The target was an acyl carrier protein from Paenibacillus: MEIDERIKPCITGIFRHRIEVDEQTNLLKVGVDSINFIRIVVALEEEFDIEIMDAAVKLDNFTSLPRIRSLIAGYLEQRGAGNE

The starting binder was an antibody Fv: VH: EVQLQESGPSLVKPSQTLSLTCSVTGDSSRKEAWSWIRKFPGNKLEYMGYILYRGITDYHPSLKSRISITRDTSKNQHYLQLSSVTTEDTATYYCANLQDDYWGEGTLVTVSA VL: DIVLTQSPATLSVTPGDSVSLSCRASQSVGYSLHWYQQKSHESPRLLIKYASERMSGIPSRFSGSGSGTDFTLSINSVETEDFGMYFCQQSLQSPLTFGGGTKLEIK

Computed backbone of the complex, before any changes:
């Protein structure tokens, strides 16, 4: 299963122009910033049917594909146990 | 479309808490962040902070000890509180959604004895 | 904090002139630089987002360029409704910051 292929549209879909995202892409340099990163969070929550915890909603967690992948994988492993 | 309106007292005494309300009308179901910005005499703009759709806040470091931004989602309102004000806090205060460029009309708050 | 320095502070022109307004950042902001117009007694209005993306309804005589630390707002053939204040604003990192503004006024 290719989790990255589900993550990438959540990132690229917030832009009006095409961007490429790979393992090495610094998302801050392509235009993710303190204003627009929350749209990525919302898109990821909808795509994966999860609720990302408030403490994880920080720009630093959304600056690269590997960071986003790691965050999402962790929530998918825990989705049935942690929601109160 | 979305409309924002600031409300609150126009005159506050030094050392008191400045309290403002931003009322949001129109279709705001997809708006994720609500900001407070102020404009000082002399046309200087300062970002104060925002509150996200789940209540998460970000504050300007210089204001962090005095600022609180909160919300009431059932009333579609968010609130600014700034404690221990001085005359240097005299400004026009705006609420805004910077993501989609919605701004309130602004409200002048004067801090004076 | 990222400091944005706008120049000139005041720009006096005749309608029909073409002008350029400068914004320089104290450190790179990538493309996360925006231009606002504010006329007397009005709220700010976003003209250009992310360095060069003109907002819907903004006349094509407005354009933005630059990246990193040096940014320019260009107005081709200034019209009388264009006079007012212009601010740049960075959104790369918190705290969000504004430039000191450029006043565009009639000569």
């Amino acid at each position: 299963m290719e989790i990255d292929e589900r993550i990438k549209p959540c990132i690229t879909g917030i832009f009006r122009h095409r961007i490429e995202v790979d393992e090495q892409t610094n998302l801050l340099k392509v235009g993710v910033d303190s204003i627009n990163f929350i749209r990525i969070v919302v898109a990821l929550e909808e795509e994966f049917d999860i609720e990302i915890m408030d403490a994880a909603v920080k720009l630093d967690n959304f600056t690269s594909l590997p960071r986003i992948r790691s965050l999402i994988a962790g929530y998918l492993e825990q989705r049935g146990a942690g929601n109160e | 479309e979305v409309q924002l309106q600031e409300s609150g007292p126009s005159l506050v005494k030094p050392s008191q808490t400045l309290s403002l309300t931003c009322s949001v009308t129109g279709d705001s179901s997809r708006k994720e962040a609500w900001s407070w910005i102020r404009k000082f005499p002399g046309n200087k703009l300062e970002y104060m902070g925002y509150i996200l759709y789940r209540g998460i806040t970000d504050y300007h470091p210089s204001l962090k000890s005095r600022i609180s931004i909160t919300r009431d989602t059932s009333k579609n309102q968010h609130y600014l509180q700034l404690s221990s004000v001085t005359t240097e806090d005299t400004a026009t205060y705006y609420c805004a959604n910077l993501q989609d460029d919605y701004w309130g009309e602004g409200t002048l708050v004067t801090v004076s004895a | 904090d990222i400091v944005l320095t706008q120049s000139p502070a005041t720009l006096s022109v005749t309608p029909g002139d073409s002008v350029s307004l400068s914004c320089r950042a104290s450190q790179s902001v990538g493309y996360s630089l925006h231009w606002y117009q504010q006329k007397s007694h009005e709220s700010p209005r976003l003209l250009i987002k992310y360095a060069s993306e003109r907002m819907s309804g903004i006349p094509s005589r407005f354009s933005g360029s630059g990246s990193g630390t040096d940014f320019t707002l260009s107005i081709n053939s200034v019209e009388t409704e264009d006079f007012g204040m212009y601010f740049c604003q960075q959104s790369l990192q918190s705290p969000l910051t504004f430039g000191g503004g450029t006043k565009l006024e009639i000569k």

The site ran from a target loop carrying D33 and S34, along a helix presenting I35, I38, R39 and V42, to an acidic cluster of E45, E51 and D54. Antibody residues are marked HC (heavy chain) or LC (light chain) and numbered sequentially along each chain. All structures and binding effects were computed rather than measured, and may be mistaken. Each round applied a mutation to the parent sequence, meaning the best design up to that point.

Round 1 tested LC S91F in CDR-L3. The serine hydrogen-bonded to target D33, paired backbone to backbone with target S34 and lay against target I35. The prediction was that, should this mutation be made, recognition of the target would deteriorate sharply. No reliable bound structure emerged, so the new contacts were unknown. A phenyl ring cannot replace the hydroxyl's hydrogen bond, and it was probably too large for this closely fitted spot.

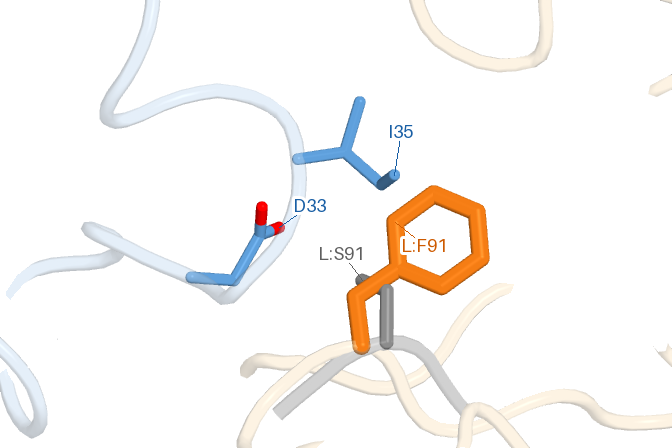
LC S91F beside target D33 and I35, with the old side chain in gray, the new one in orange and target residues in blue. The close-ups each come from a single predicted structure, whose polar contacts are dashed; the text follows the consensus of the predictions, so the two can differ.

Round 2 took up LC L92H, also in CDR-L3. The leucine rested on target L28, and its backbone hydrogen-bonded to target S34. Tried the histidine; binding held about steady, per model, and the parent sequence stayed. LC H92 only grazed target D33, S34 and L59, which suggested that the leucine's contact with target L28 contributed little.

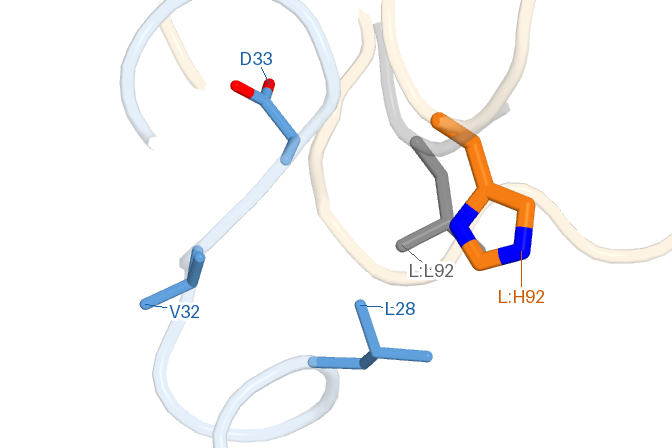
LC L92H with target L28, V32 and D33.

Round 3 tested HC R54G in CDR-H2. The arginine formed salt bridges with target E45, E51 and D54 and hydrogen-bonded to the backbone of target I52. As for the glycine, predicted binding suffered. The complex could not be modelled with confidence, but removing a positive side chain from the acidic cluster was the likely cost.

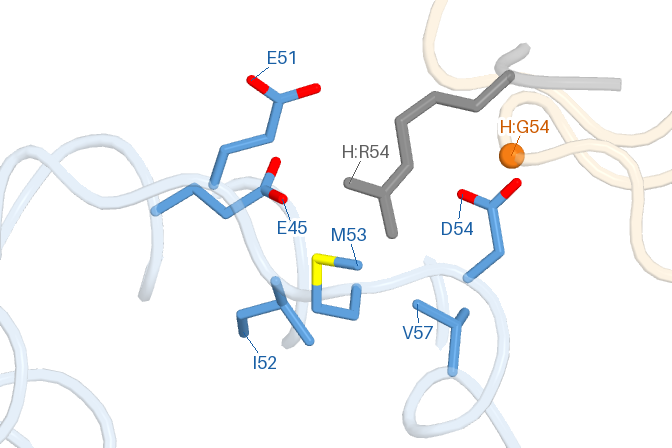
HC R54G with target E45, E51, I52 and D54.

Round 4 tested LC L92A, shortening the leucine that lay on target L28 and bonded through its backbone to target S34. The mutant's computed classification was affinity-neutral, and it was not kept. The alanine made only faint contact with target S34 and L59, while LC S91 gained a backbone hydrogen bond to target S34. A large hydrophobic side chain appeared dispensable here.

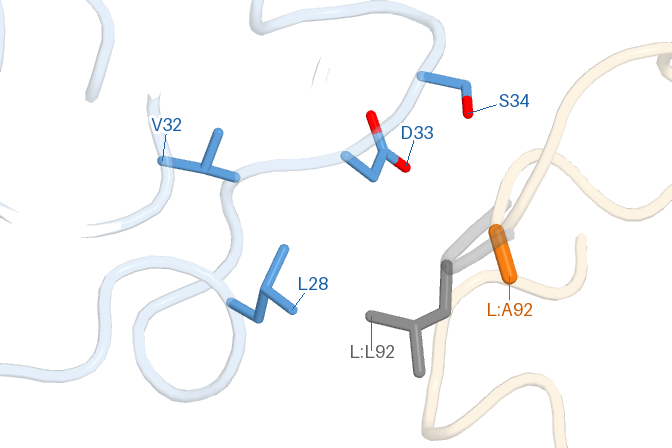
LC L92A with target L28, V32, D33 and S34.

Round 5 tested HC D100S in CDR-H3, where the aspartate formed a salt bridge with target R39. With serine, the modelled association seemed to hold, and the parent sequence was retained. HC S100 scarcely reached target R39. HC E32 also paired with that arginine, which may have made the aspartate's charge redundant.

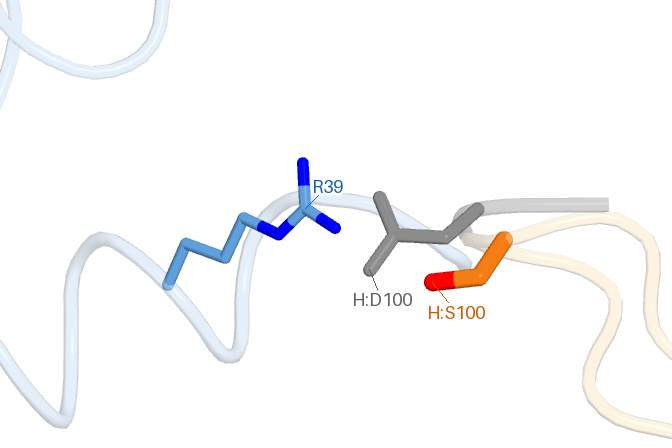
HC D100S with target R39.

Round 6 tested HC R54S, replacing the arginine that bridged target E45, E51 and D54 with a small polar residue. Should serine be placed there, recognition was expected to deteriorate. The model gave no dependable arrangement of the complex. A short, neutral hydroxyl presumably could supply neither the reach nor the charge of arginine.

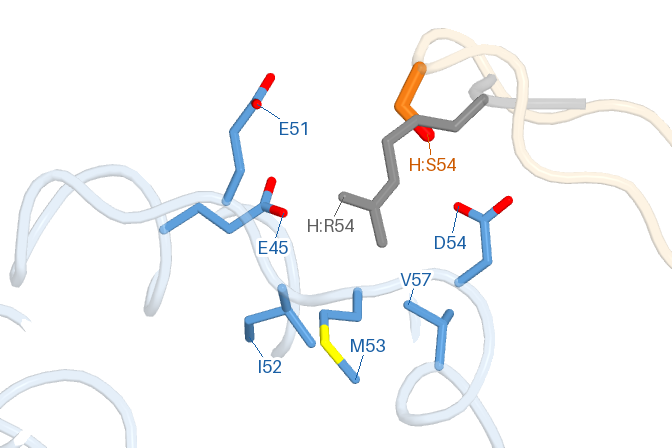
HC R54S with target E45, E51, I52 and D54.

Round 7 tested HC R54H, at the same arginine between the target's acidic side chains and its I52 backbone. Tried the histidine; binding dropped, per model. Again the bound structure was too uncertain to read. Histidine is shorter than arginine and mostly uncharged near neutral pH, so it probably could not sustain the salt bridges.

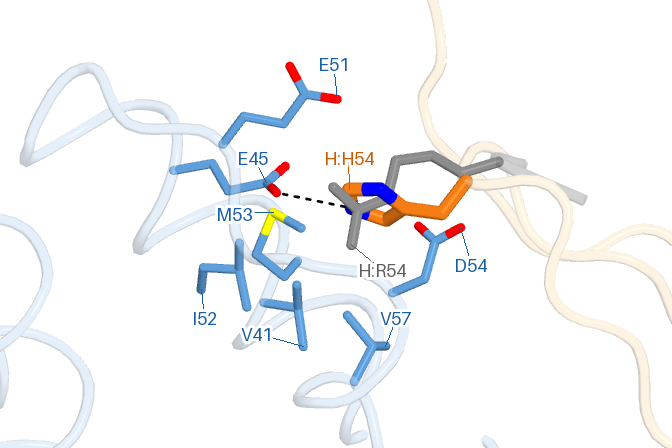
HC R54H with target V41, E45, E51, I52 and D54.

Round 8 tested LC L92K, putting a positive charge where leucine met target L28 and S34. On the matter of this mutation, predicted binding was essentially unaffected, and the leucine stayed. The lysine kept the backbone hydrogen bond to target S34 but not the contact with target L28, and HC Y50 settled against target I38. A backbone bond needs no particular side chain, which fitted the tolerance seen so far.

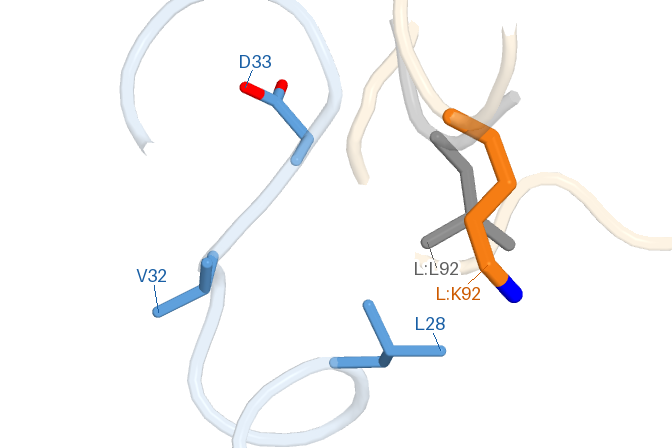
LC L92K with target L28, V32 and D33.

Round 9 tested LC G30Y in CDR-L1, where the glycine had no consistent contact with the target. The mutant's computed classification was strongly affinity-enhancing, and it became the parent sequence. The tyrosine lay against target L28 and K29. LC S91 also gained packing against target D33, while LC S32 lost its hydrogen bond to that residue. The ring likely helped by covering the leucine and the aliphatic stem of the lysine, extending the interface where glycine had no side chain to offer.

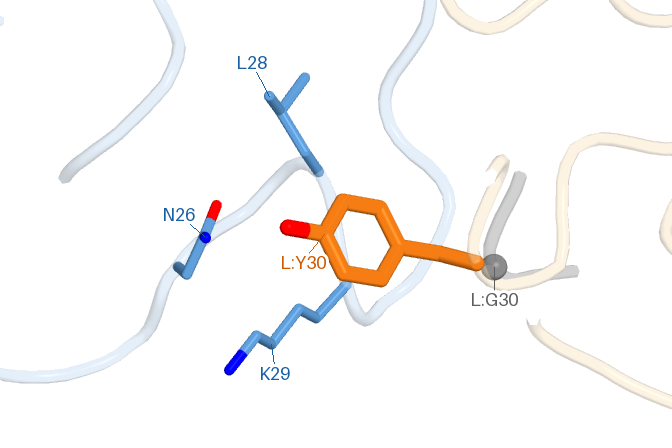
LC G30Y with target N26, L28 and K29.

Round 10 tested LC E53Q in CDR-L2, at a glutamate with no lasting target contact. With glutamine, the modelled association seemed to hold, and the mutation was not carried forward. LC Q53 brushed target R16 and H17. The position was probably too peripheral for its charge to matter much.

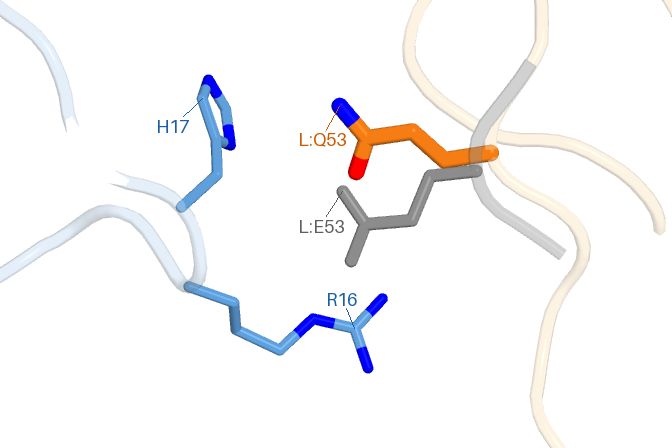
LC E53Q with target R16 and H17.

Round 11 tested LC S91N. The serine hydrogen-bonded to target D33, sat against target D33 and I35, and paired with the backbone of target S34. Should asparagine replace it, recognition was predicted to deteriorate. The asparagine kept the packing and backbone pairing but not the hydrogen bond to target D33, and LC Y50 also lost its hold on that aspartate. New contacts from HC Y50 to target S34 and I35, and from LC Y50 to target G31, apparently did not compensate. Together with the phenylalanine result, this suggested that a small hydroxyl best suited the space beside target D33.

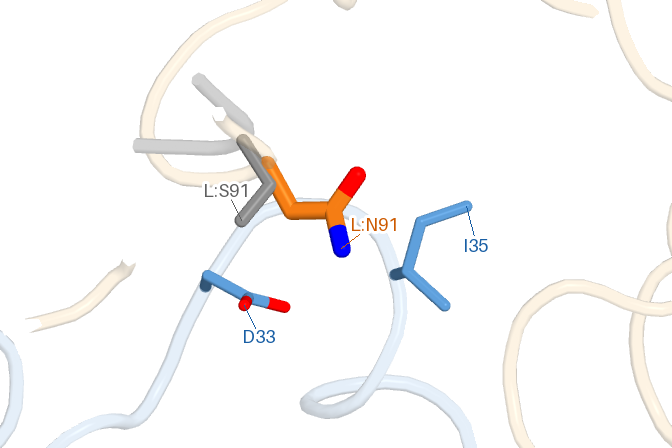
LC S91N with target D33 and I35.

Round 12 tested LC S94L in CDR-L3, where the serine only skimmed target S34. Tried the leucine; binding rose, per model, and the mutation joined LC G30Y in the parent sequence. LC L94 packed against target S34, HC Y50 gained a hydrogen bond to that residue's backbone, and LC Y50 reached target G31. The larger nonpolar side chain plausibly filled a gap and helped seat the target loop.

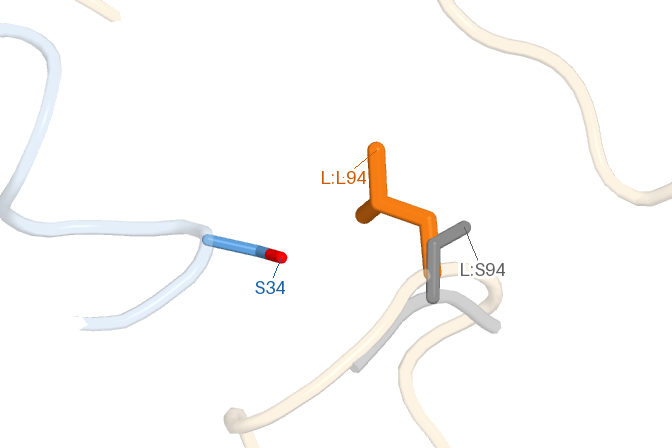
LC S94L with target S34.

Round 13 tested LC S32R in CDR-L1. In this parent sequence the serine made only light contact with target V32 and D33. As for the arginine, predicted binding suffered badly. It hydrogen-bonded to the backbones of target L28 and G31 and pressed on target G31 and D33, yet formed no salt bridge. LC Y50 lost its contacts with target G31 and D33, including the hydrogen bond. The bulky newcomer seemed to displace interactions worth more than those it added.

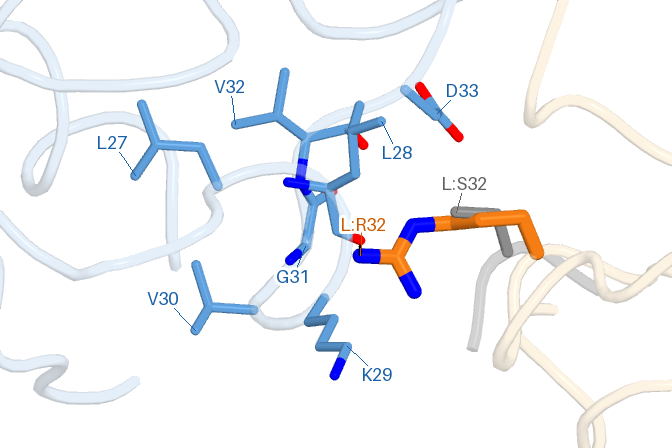
LC S32R with target L28, G31, V32 and D33.

Round 14 tested LC L92D, at the leucine that still touched target L28 and bonded through its backbone to target S34. The mutant's computed classification was affinity-reducing. The aspartate kept the backbone bond and lost the packing. Histidine, alanine and lysine had shed that packing without penalty, albeit in an earlier parent sequence, so the likelier cause was a negative charge placed near target D33.

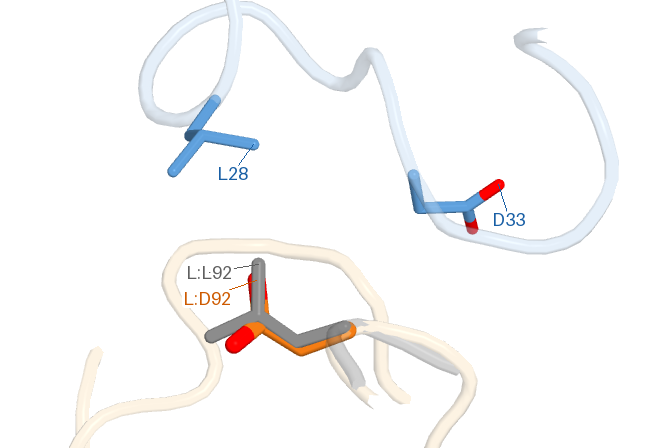
LC L92D with target L28 and D33.

Round 15 tested HC R54I, offering a branched hydrophobic residue where arginine engaged target E45, E51, D54 and the I52 backbone. With isoleucine, the modelled association seemed to deteriorate. It leaned on target V57, but the salt bridges and the hydrogen bond were gone. Glycine, serine, histidine and isoleucine had all fallen short, pointing to a need for a long, positively charged side chain.

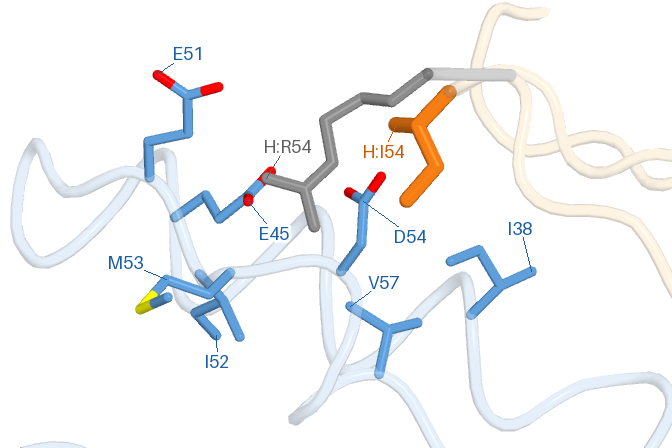
HC R54I with target E45, E51, D54 and V57.

Round 16 tested LC L94R, replacing the leucine that sat against target S34. Should this exchange be made, recognition was expected to deteriorate. The arginine hardly met target S34, and HC Y50 lost its hydrogen bond to that residue's backbone. The contacts resembled those seen with serine, suggesting that leucine's compact nonpolar shape mattered more than size alone.

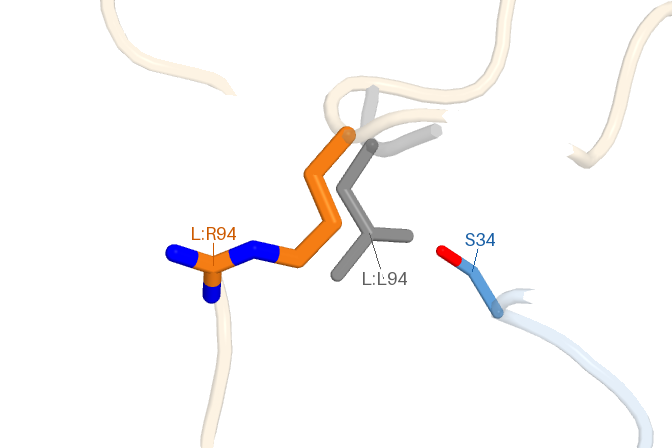
LC L94R with target S34.

Round 17 tested LC L96H in CDR-L3, where the leucine packed against target I35. Tried the histidine; binding dropped, per model. It still touched target I35 and added a hydrogen bond to target S34, as did the backbone of LC S91. However, HC L98 lost contact with target I35, HC Y50 lost its bond to target S34, and LC Y50 left target G31. A polar ring probably disturbed the hydrophobic pocket that the two chains formed around target I35.

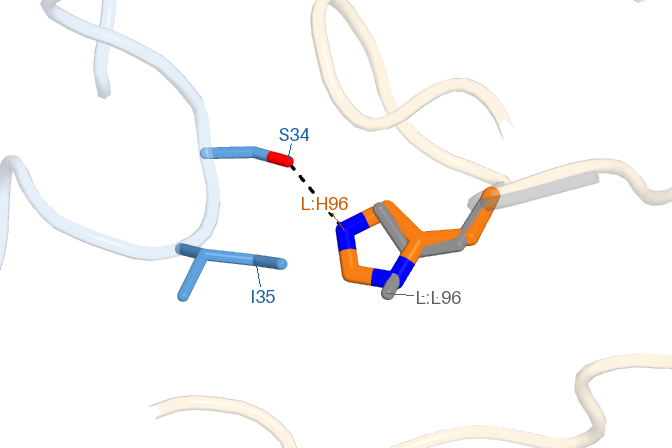
LC L96H with target S34 and I35.

The best design was LC G30Y + LC S94L, predicted to bind far better than the start and modelled with a confident interface: VH: EVQLQESGPSLVKPSQTLSLTCSVTGDSSRKEAWSWIRKFPGNKLEYMGYILYRGITDYHPSLKSRISITRDTSKNQHYLQLSSVTTEDTATYYCANLQDDYWGEGTLVTVSA VL: DIVLTQSPATLSVTPGDSVSLSCRASQSVYYSLHWYQQKSHESPRLLIKYASERMSGIPSRFSGSGSGTDFTLSINSVETEDFGMYFCQQSLQLPLTFGGGTKLEIK

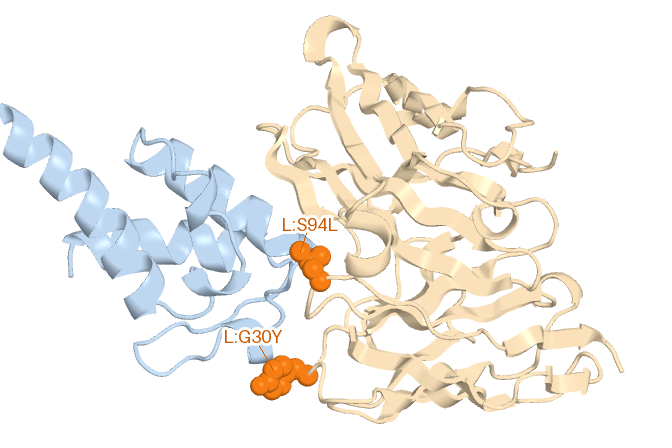
The whole final complex, with the target in pale blue, the binder in pale orange and the side chains of LC G30Y + LC S94L as orange spheres.

Overall, the predictions favored a long cation, arginine, at HC 54 facing target E45, E51 and D54. At target D33 they favored the small hydroxyl of LC S91, with LC Y50 left free to hydrogen-bond alongside it. Around target I35 they favored a nonpolar lining from LC L96 and HC L98. The gains came from packing added where there had been little or none: an aromatic ring at LC 30 over target L28 and K29, and a leucine at LC 94 against target S34. HC L52, Y53 and I56 covered target I38, V42 and V57 in the model, but were never varied.

LC 92, LC 53 and HC 100 had room for change, though without predicted benefit. The predictions disfavored larger residues at LC 91, arginine at LC 32 or LC 94, an acid at LC 92, histidine at LC 96 and every tested replacement of HC R54. New hydrogen bonds did not improve predicted binding when they came at the expense of established contacts around target D33 and I35.